Researcher: The target is a flagellar hook-associated protein 2 C-terminal domain-containing protein from Caulobacterales, possibly just one domain of it: MVSSVTNGYATNPYLAASAASTAAAAGNATDSAGSAGAAAKTSNPGDTVTLSPEAKAALAAQTDNRTTDAMVADARSALNKLLADAKAPSALKDGKATIDVSGLDRRTLFAIASNKGGKFSIEEQVVASLRIKANRDTSMSAAASAMRVTGDYAGLYKAALTNLDAAGPEEKAAGQWAKDKAALTEGLKQATAKPGVQPTGIDGDPVAAYLKDVGGVVANPRTRDIGKVASDVRTVLDKQYASATGEGMATDENSGTIDFSKFDGRSLAAVALNNGDQFSEHEIAQAAEEVRTRNRDSVSSTYAGAKGSDSSAFGKSLITQYAAMSDEERQAAGWTPALYDKMVEMQNLSDKLASLFNPDGGVNTGGTSLMDYI

The starting design is a 68-residue minibinder: SIREFVRQIHDFLGPDNDEFFNRGYDDADEYGEDEADKDQVLIDFLPDNADYILDQFAKALYQFFRNR

Predicted starting complex, target first:
């Protein structure tokens, strides 16, 4: 499955929110109950309550009895304050967040990402979607580390399901949640039946998308210095050549036997850009082709989905993909600031038009209506 | 103004849609008796064609990706 927040792949708002919600359940519920997690670690010495971060997260989820409308109003208020404090006119500038939404709970982030009530700009929706993805990725990181050592894919599917099941009521009511639940359930079944074998043939598999983005072969590729990422890629390639030749000698002739589809997008970019002048022409060409193939498939798949159901979501998916990419990934894929500006212009026009026909429940960005022009 | 908004959409979508948008402008000029009537024709043009226009936004951006 292609998640909107993995390796620059674009998605509709529900896919982005669902992928981000998976991250939010384990990481952000702990971190957004982060008054719970952070309070547990940094709590006042006079405080006699010592609940675990997980227990505090579960208690906070049980005590959120707000109506959807009240929660949306609180979310709008919180964003207004964050923007004012940052002195920022928009939540996103040139693909980078201008505000810190890490303190917002998962239910609030989902409401923003899905534009509940039509009160959130495209930039706010993108920033919330990326926060949800970041929290989900954190929640999976321990299972990913274990999988790299043991080959245990079942642990990854269990972590993803735990994250998904912690979703708030609005998220669980979304169609994408049910699709993700089905995909993860099938993946766990396969991983349990065939230990050490990565599940395959699952449309929209969030774990497969996670592994292509952040968790597969190179550790922590999104957050480390690009030179260290490139060094790790060089090491993996050399080990693969040694295994293929049986003598530990790698040649350019043998590089055609390497499966570049297993690397995350930032690792592929490091090779495609020849970071550190350490990759052969063949390796560079193969990595560049994998980058092009992923980009083409993601954009084509997102367009096909949008054309059939929700054309206004196509631009949002591409903006989210751009904002999720590192500078290296953007450069390797040819995604320029001019392309970003065009995506934002298109999405703003689309949202204004769509808001004319669905003021109560449709796609909205900022509440603009045709009546404001009269 | 509503005419400015319609023009912004038209400009973004480009010349492949000139005949479509020129029909809206021509209808406003033909059937609108004063500026308020002309504006009302354009206000009605947008919702009558919203699904088509939204599909054209997605198509234009997709083709921009393919052609770069």
């Amino acid at each position: 499955m292609v998640s909107s927040v993995t390796n620059g792949y674009a998605t509709n708002p529900y896919l982005a929110a669902s992928a981000a919600s998976t991250a939010a359940a384990a990481g952000n519920a702990t971190d957004s109950a982060g008054s719970a997690g952070a309070a547990a670690k940094t709590s006042n010495p006079g405080d006699t309550v010592t609940l675990s971060p997980e227990a505090k997260a579960a208690l906070a989820a049980q005590t959120d009895n707000r109506t959807t409308d009240a929660m949306v109003a609180d979310a709008r208020s919180a964003l207004n304050k964050l923007l004012a404090d940052a002195k920022a006119p928009s939540a996103l500038k040139d693909g980078k967040a201008t505000i810190d939404v890490s303190g917002l709970d998962r239910r609030t982030l989902f409401a923003i990402a899905s534009n509940k009530g039509g009160k959130f700009s495209i930039e706010e929706q993108v920033v919330a979607s990326l926060r949800i993805k970041a929290n989900r990725d954190t929640s999976m990181s321990a299972a990913a580390s274990a999988m790299r050592v043991t080959g245990d894919y079942a642990g990854l599917y269990k972590a993803a399901l735990t994250n998904l099941d912690a979703a708030g009521p609005e998220e669980k009511a979304a169609g994408q949640w049910a699709k993700d639940k089905a995909a993860l359930t099938e993946g766990l079944k396969q991983a349990t039946a065939k230990p050490g074998v990565q599940p395959t043939g699952i449309d929209g598999d969030p774990v497969a998308a996670y592994l292509k983005d952040v968790g597969g072969v190179v550790a922590n590729p999104r957050t480390r210095d690009i030179g260290k990422v490139a060094s790790d890629v060089r090491t993996v390639l050399d080990k693969q050549y040694a295994s293929a030749t049986g003598e530990g000698m790698a040649t350019d002739e043998n590089s055609g036997t390497i499966d570049f589809s297993k690397f995350d997008g930032r690792s592929l970019a490091a090779v495609a850009l020849n970071n550190g002048d350490q990759f052969s022409e063949h390796e560079i060409a193969q990595a560049a082709e994998e980058v092009r193939t992923r980009n083409r498939d993601s954009v084509s798949s997102t367009y096909a989905g949008a054309k059939g159901s929700d054309s206004s979501a196509f631009g949002k998916s591409l903006i989210t993909q751009y904002a999720a990419m590192s500078d290296e990934e953007r450069q390797a894929a040819g995604w320029t600031p001019a392309l970003y500006d065009k995506m934002v212009e298109m999405q703003n026009l689309s949202d204004k038009l769509a808001s004319l026909f669905n003021p109560d429940g449709g796609v909205n960005t900022g509440g603009t209506s045709l009546m404001d022009y009269i | 103004s509503i005419r400015e908004f319609v023009r912004q959409i038209h400009d973004f979508l480009g010349p492949d849609n000139d005949e479509f948008f020129n029909r809206g402008y021509d209808d406003a000029d033909e059937y609108g008796e004063d500026e308020a009537d002309k504006d009302q024709v354009l206000i009605d043009f947008l919702p009558d064609n919203a699904d088509y226009i939204l599909d054209q936004f997605a198509k234009a951006l997709y083709q921009f990706f393919r052609n770069r």

What is the site like?

Modeller: It is mostly helical, with nonpolar target residues such as Val299, Phe314, Met346, Leu353 and Phe357 among polar ones, and a loop around Gly308. The starting design has no reliable placement on it. Nothing here is measured in a lab: structures and outcomes alike are computed.

Researcher: In the first round, do binder Asp55 to Ser and Phe65 to Val hurt binding?

Modeller: No, predicted binding is essentially unchanged. These mutations remove a charge and a ring from helix 3, but neither design docks convincingly. The start remains the current lead.

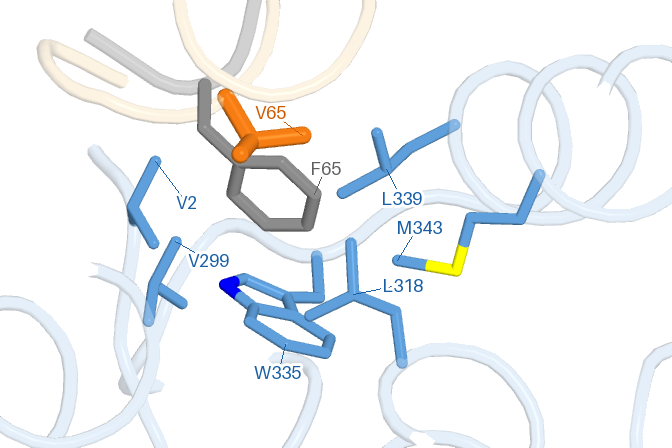
Binder Phe65 to Val, old side chain gray and new orange, with target Val299, Leu318, Trp335, Leu339 and Met343 in blue. In every panel, a dashed line is a polar contact in that particular model; the text follows the consensus of the predictions, so the two can differ.

Researcher: Does the binder gain or lose affinity with Ile2 to Trp and Asp55 to His?

Modeller: Neither, by prediction. With a large ring in helix 1 and one less acid in helix 3, its placement stays uncertain. Neither mutation is kept.

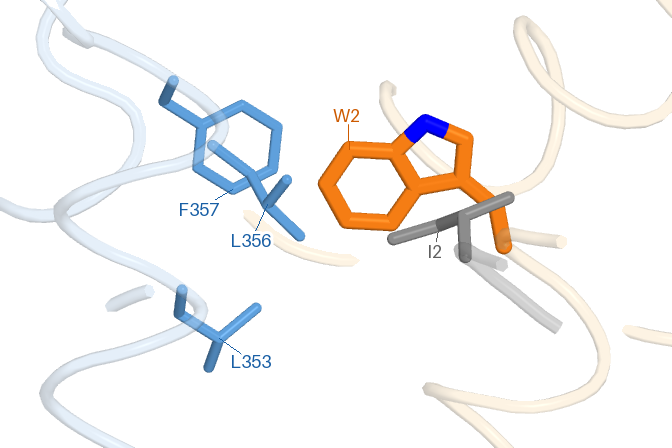
Binder Ile2 to Trp with target Leu353, Leu356 and Phe357, the old binder overlaid on the new pose.

Researcher: Would I regret ordering Ile2 to Tyr with Gln8 to Ile?

Modeller: Probably; modelled binding gets worse, so both are dropped. They lie in helix 1, and there are no trustworthy contacts to explain the loss.

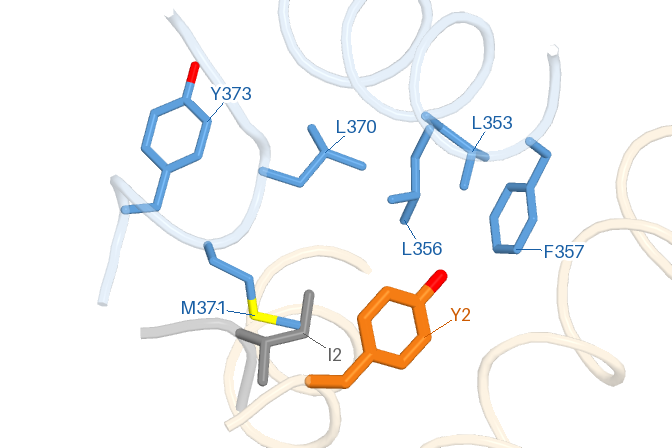
Binder Ile2 to Tyr with target Leu353, Leu356, Phe357 and Tyr373.

Researcher: Does Tyr62 to Trp impair binding?

Modeller: No, predicted binding stays level. The new helix 3 tryptophan rests against target Val299, Ser300 and Tyr303, whereas the tyrosine has no dependable position in the start. Those contacts bring no clear advantage, so Tyr62 stays.

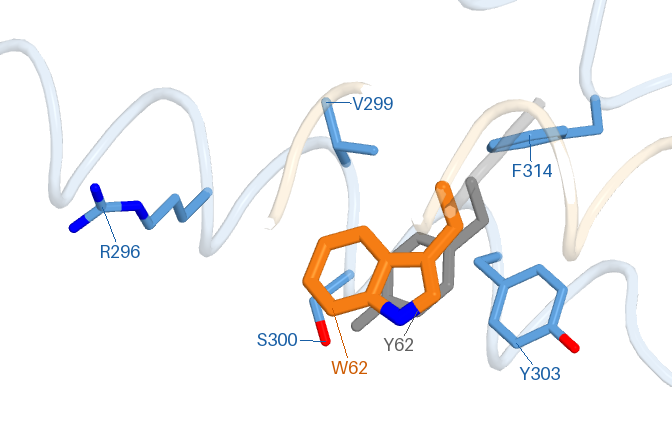
Binder Tyr62 to Trp with target Val299, Ser300, Tyr303 and Phe314.

Researcher: Would Ala58 to Met with Leu61 to Tyr bind better or worse than the current lead?

Modeller: About the same, as computed. Both enlarge helix 3 side chains without settling how the binder sits, and neither carries forward.

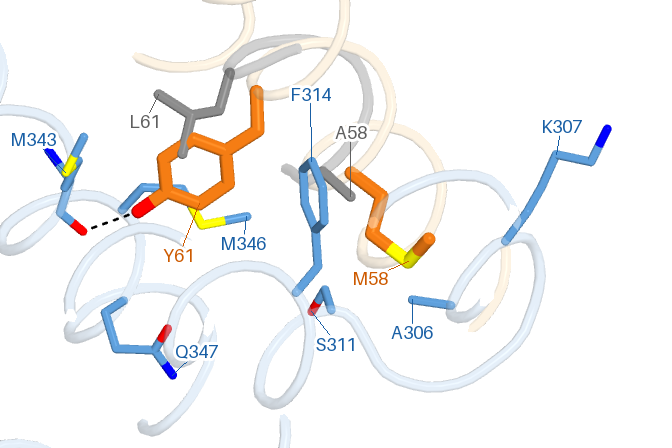
Binder Leu61 to Tyr and Ala58 to Met with target Ser311, Phe314, Met343 and Met346.

Researcher: Do Gln8 to Met and Leu46 to Tyr hurt binding?

Modeller: Yes, they are predicted to hurt, and are discarded. Helix 1 and helix 3 change together and the docking is unresolved, so the loss cannot be assigned to either.

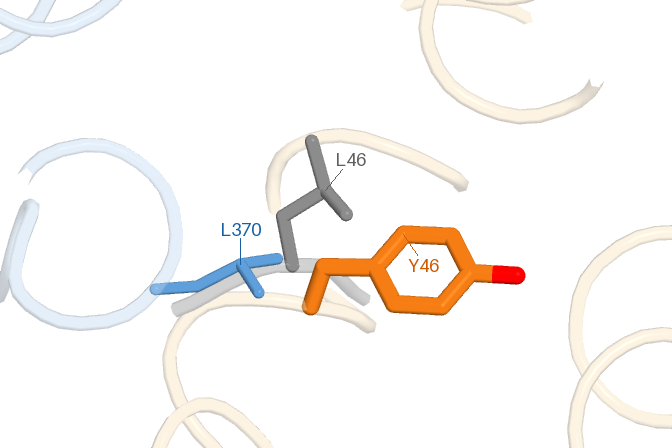
Binder Leu46 to Tyr with target Leu370, the old binder overlaid on the new pose.

Researcher: Tell me whether Gln8 to Lys with Phe65 to Leu gains or loses affinity.

Modeller: Neither; expected affinity is unchanged. A positive charge on helix 1 and a smaller nonpolar group on helix 3 leave the placement in doubt. The start is still the current lead.

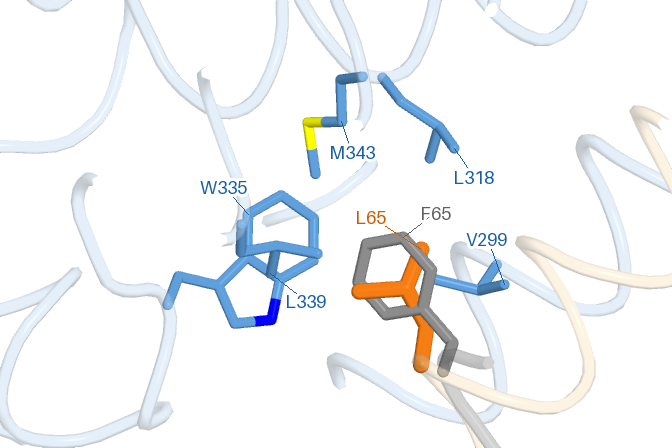
Binder Phe65 to Leu with target Val299, Leu318, Trp335, Leu339 and Met343.

Researcher: Is Pro47 to Leu something I'd regret ordering?

Modeller: No, it improves predicted binding and becomes the current lead. The binder now has a defined position, with Leu47 against target Leu356 and Phe357. Proline lacks the backbone NH used in helical hydrogen bonds, so leucine may steady helix 3 as well as cover that greasy patch.

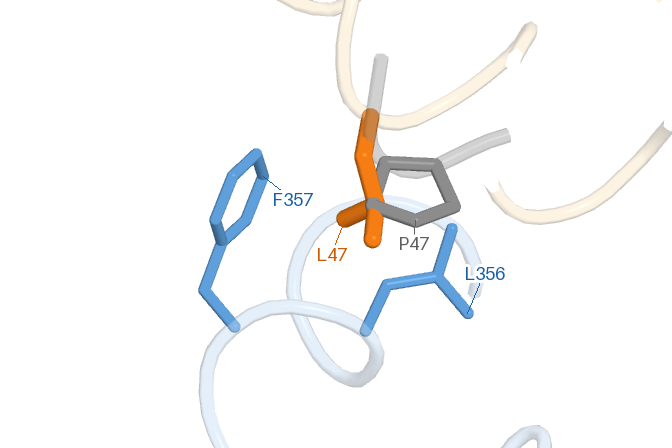
Binder Pro47 to Leu with target Leu356 and Phe357.

Researcher: Do Gln8 to Phe and Ile53 to Leu impair binding?

Modeller: Yes, modelled binding is severely impaired, and both are rejected. In the current lead, Gln8 only grazes target Leu349, Lys352 and Tyr373, while Ile53 in helix 3 leans on target Leu353. The variant no longer docks reliably. A ring at the rim could crowd the interface, or leucine's different branching could fit poorly; this pair cannot distinguish the two.

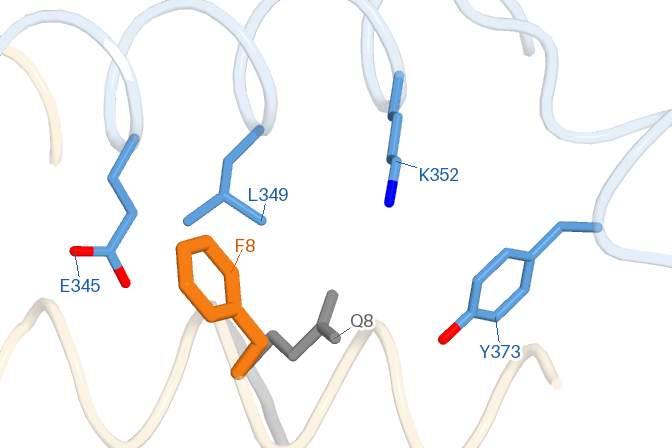
Binder Gln8 to Phe with target Glu345, Leu349, Lys352 and Tyr373, the variant overlaid on the earlier pose.

Researcher: Would Leu54 to Tyr bind better or worse than the current lead?

Modeller: Better, by prediction, and it carries forward. Leu54, in helix 3, contacts target Ser312, Ser350 and Leu353. Tyrosine keeps the last two, trades Ser312 for Ser311, and reaches target Ala354, hydrogen bonding to its backbone. Binder Asp55 also gains a hydrogen bond to the backbone of target Gly308. A ring with a polar tip plausibly suits this mix of serines and nonpolar residues.

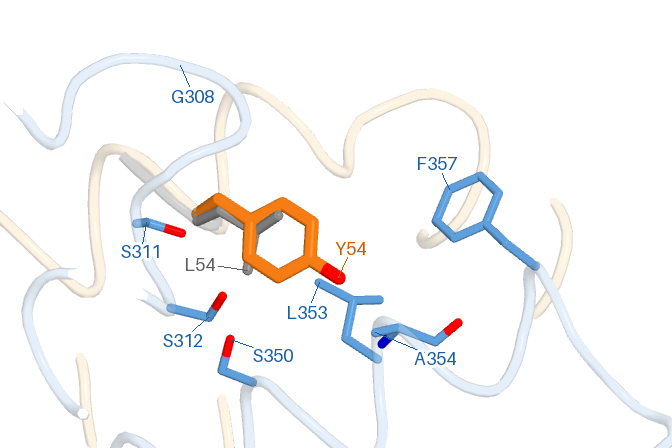
Binder Leu54 to Tyr with target Gly308, Ser311, Ser350, Leu353 and Ala354.

Researcher: Do Ala50 to Leu and Phe57 to Tyr hurt binding?

Modeller: Yes, predicted binding falls sharply, so neither stays. Beforehand, these helix 3 residues both touch the target: Ala50 at Phe357, and Phe57 at Met346, Leu349 and Ser350. Afterwards the placement is uncertain. Leucine may be too bulky, or the added hydroxyl may be buried without a partner, but neither is tested alone.

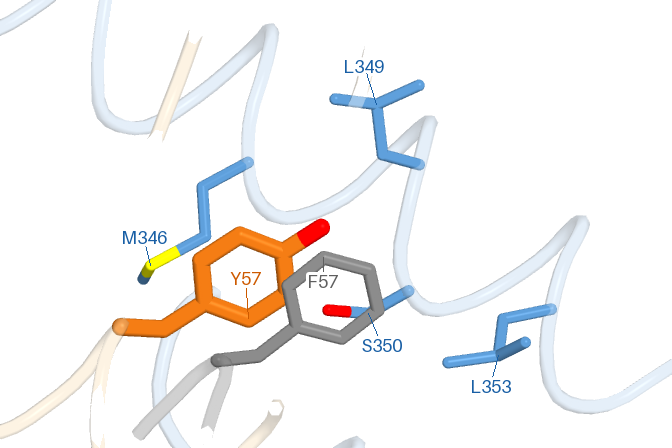
Binder Phe57 to Tyr with target Met346, Leu349, Ser350 and Leu353.

Researcher: Does Leu46 to Tyr by itself gain or lose affinity?

Modeller: It loses a great deal of predicted affinity and is dropped. Leu46 nestles against target Leu353 and Leu356, whereas tyrosine only brushes target Phe357. Binder Leu47 also loses target Leu356. On helix 1, Ile2 and Phe5 pick up that leucine and Ile9 reaches target Leu349, apparently without compensating. The ring probably fits badly here, consistent with the earlier loss alongside Gln8 to Met.

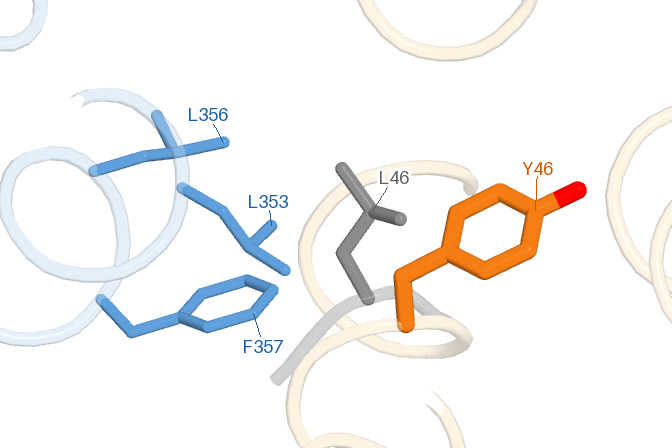
Binder Leu46 to Tyr with target Leu353, Leu356 and Phe357.

Researcher: Would I regret ordering Leu47 to Tyr with Tyr62 to Phe?

Modeller: Not really; computed binding is about the same, and the current lead stands. Position 47 keeps target Phe357 but loses Leu356. Binder Tyr62 contacts target Val299, Ser300, Tyr303 and Phe314 and hydrogen bonds to Ser300; phenylalanine retains only Val299. Binder Leu46 shifts from target Leu356 to Phe357, and binder Tyr54 stops packing against target Ala354. These sparser contacts don't explain the even result.

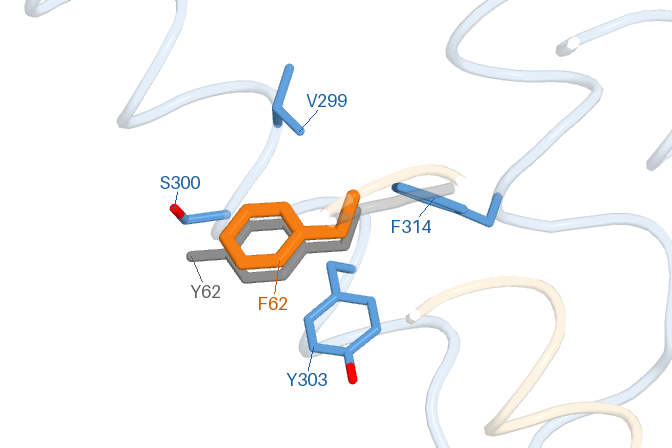
Binder Tyr62 to Phe with target Val299, Ser300, Tyr303 and Phe314.

Researcher: Does Leu47 to Tyr with Arg66 to Met impair binding?

Modeller: No, it improves predicted binding, and both join the current lead. Arg66, late in helix 3, has no consistent partner, while methionine lies against target Arg296 and Val299, perhaps also relieving charge repulsion. Tyr47 keeps target Phe357 and exchanges Leu356 for Leu370. Binder Phe5 and Ile43 take up target Leu356, while binder Leu46 and Tyr54 change as in the previous round. Methionine is a tempting explanation, but neither mutation appears alone, so the credit belongs to the pair.

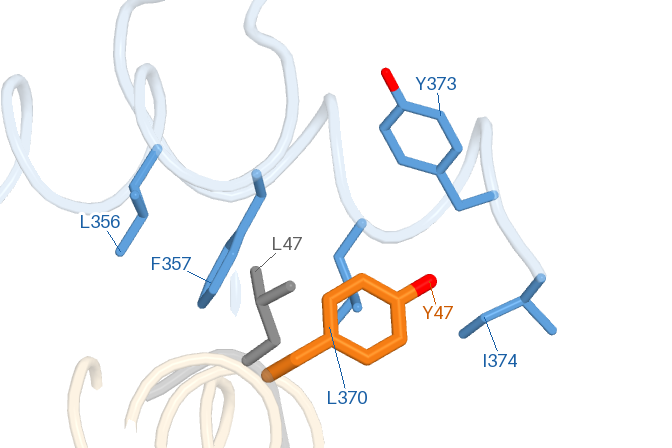
Binder Leu47 to Tyr with target Leu356, Phe357 and Leu370.

Researcher: Would Phe57 to Leu with Phe64 to Leu bind better or worse?

Modeller: Better, as modelled, and both are kept. Position 57 retains target Met346 and Leu349 while giving up Ser350. Position 64, further along helix 3, touches target Leu339 and Lys342 either way. The contacts don't account for the gain, though smaller side chains might let the helices sit together more comfortably.

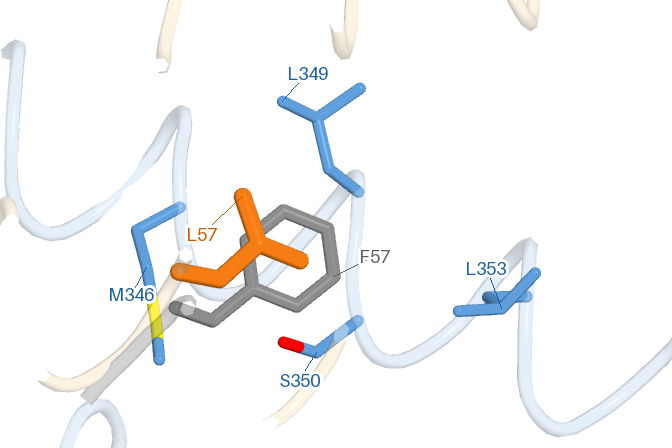
Binder Phe57 to Leu with target Met346, Leu349, Ser350 and Leu353.

Researcher: Does Ser1 to Asn hurt binding?

Modeller: No, predicted binding is essentially unchanged. Neither polar residue at the binder's N-terminal tip makes lasting contact with the target, and Ser1 stays.

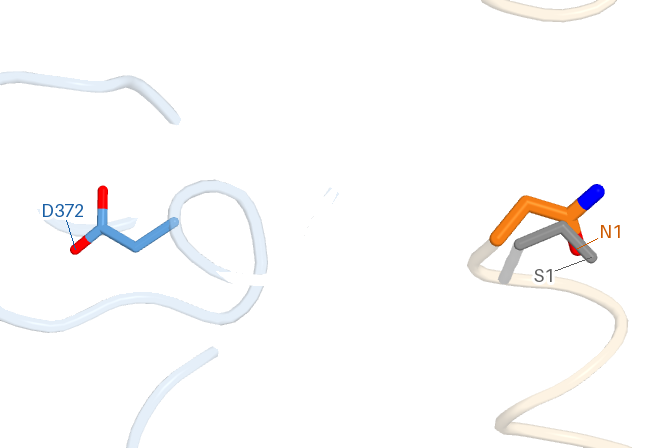
Binder Ser1 to Asn with target Asp372.

Researcher: Which design comes out best overall?

Modeller: The one carrying Pro47 to Tyr, by way of Leu, plus Leu54 to Tyr, Phe57 to Leu, Phe64 to Leu and Arg66 to Met. It has a confidently modelled interface and is predicted to bind far better than the start: SIREFVRQIHDFLGPDNDEFFNRGYDDADEYGEDEADKDQVLIDFLYDNADYIYDQLAKALYQLFMNR

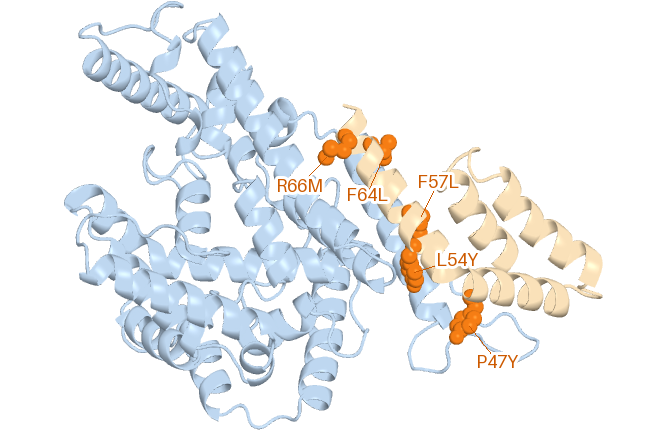
The final complex, target pale blue and binder pale orange, with side chains that differ from the start as orange spheres.

Researcher: What does this target want from a binder?

Modeller: The predictions favor a long, mostly nonpolar face on helix 3. At one end, binder Ile43, Leu46, Tyr47, Ala50 and Ile53 cover target Leu353, Leu356 and Phe357. Centrally, binder Leu57 and Leu61 meet target Met346, with Phe5 and Phe12 from helix 1 alongside on target Leu349. At the other end, binder Leu64, Phe65 and Met66 cover the surface around target Leu339 and Val299. Hydrogen bonds run from binder Tyr54 and Asp55 to the target backbone, and from binder Tyr62 to target Ser300, though a variant lacking that last bond holds level.

The clearest single gains come from replacing proline at binder position 47 and placing tyrosine at 54. Leucines at 57 and 64 are favored as a pair, as is Tyr47 with Met66. Added bulk is no general remedy: the predictions argue against tyrosine at 46, Leu50 combined with Tyr57, and Phe8 combined with Leu53.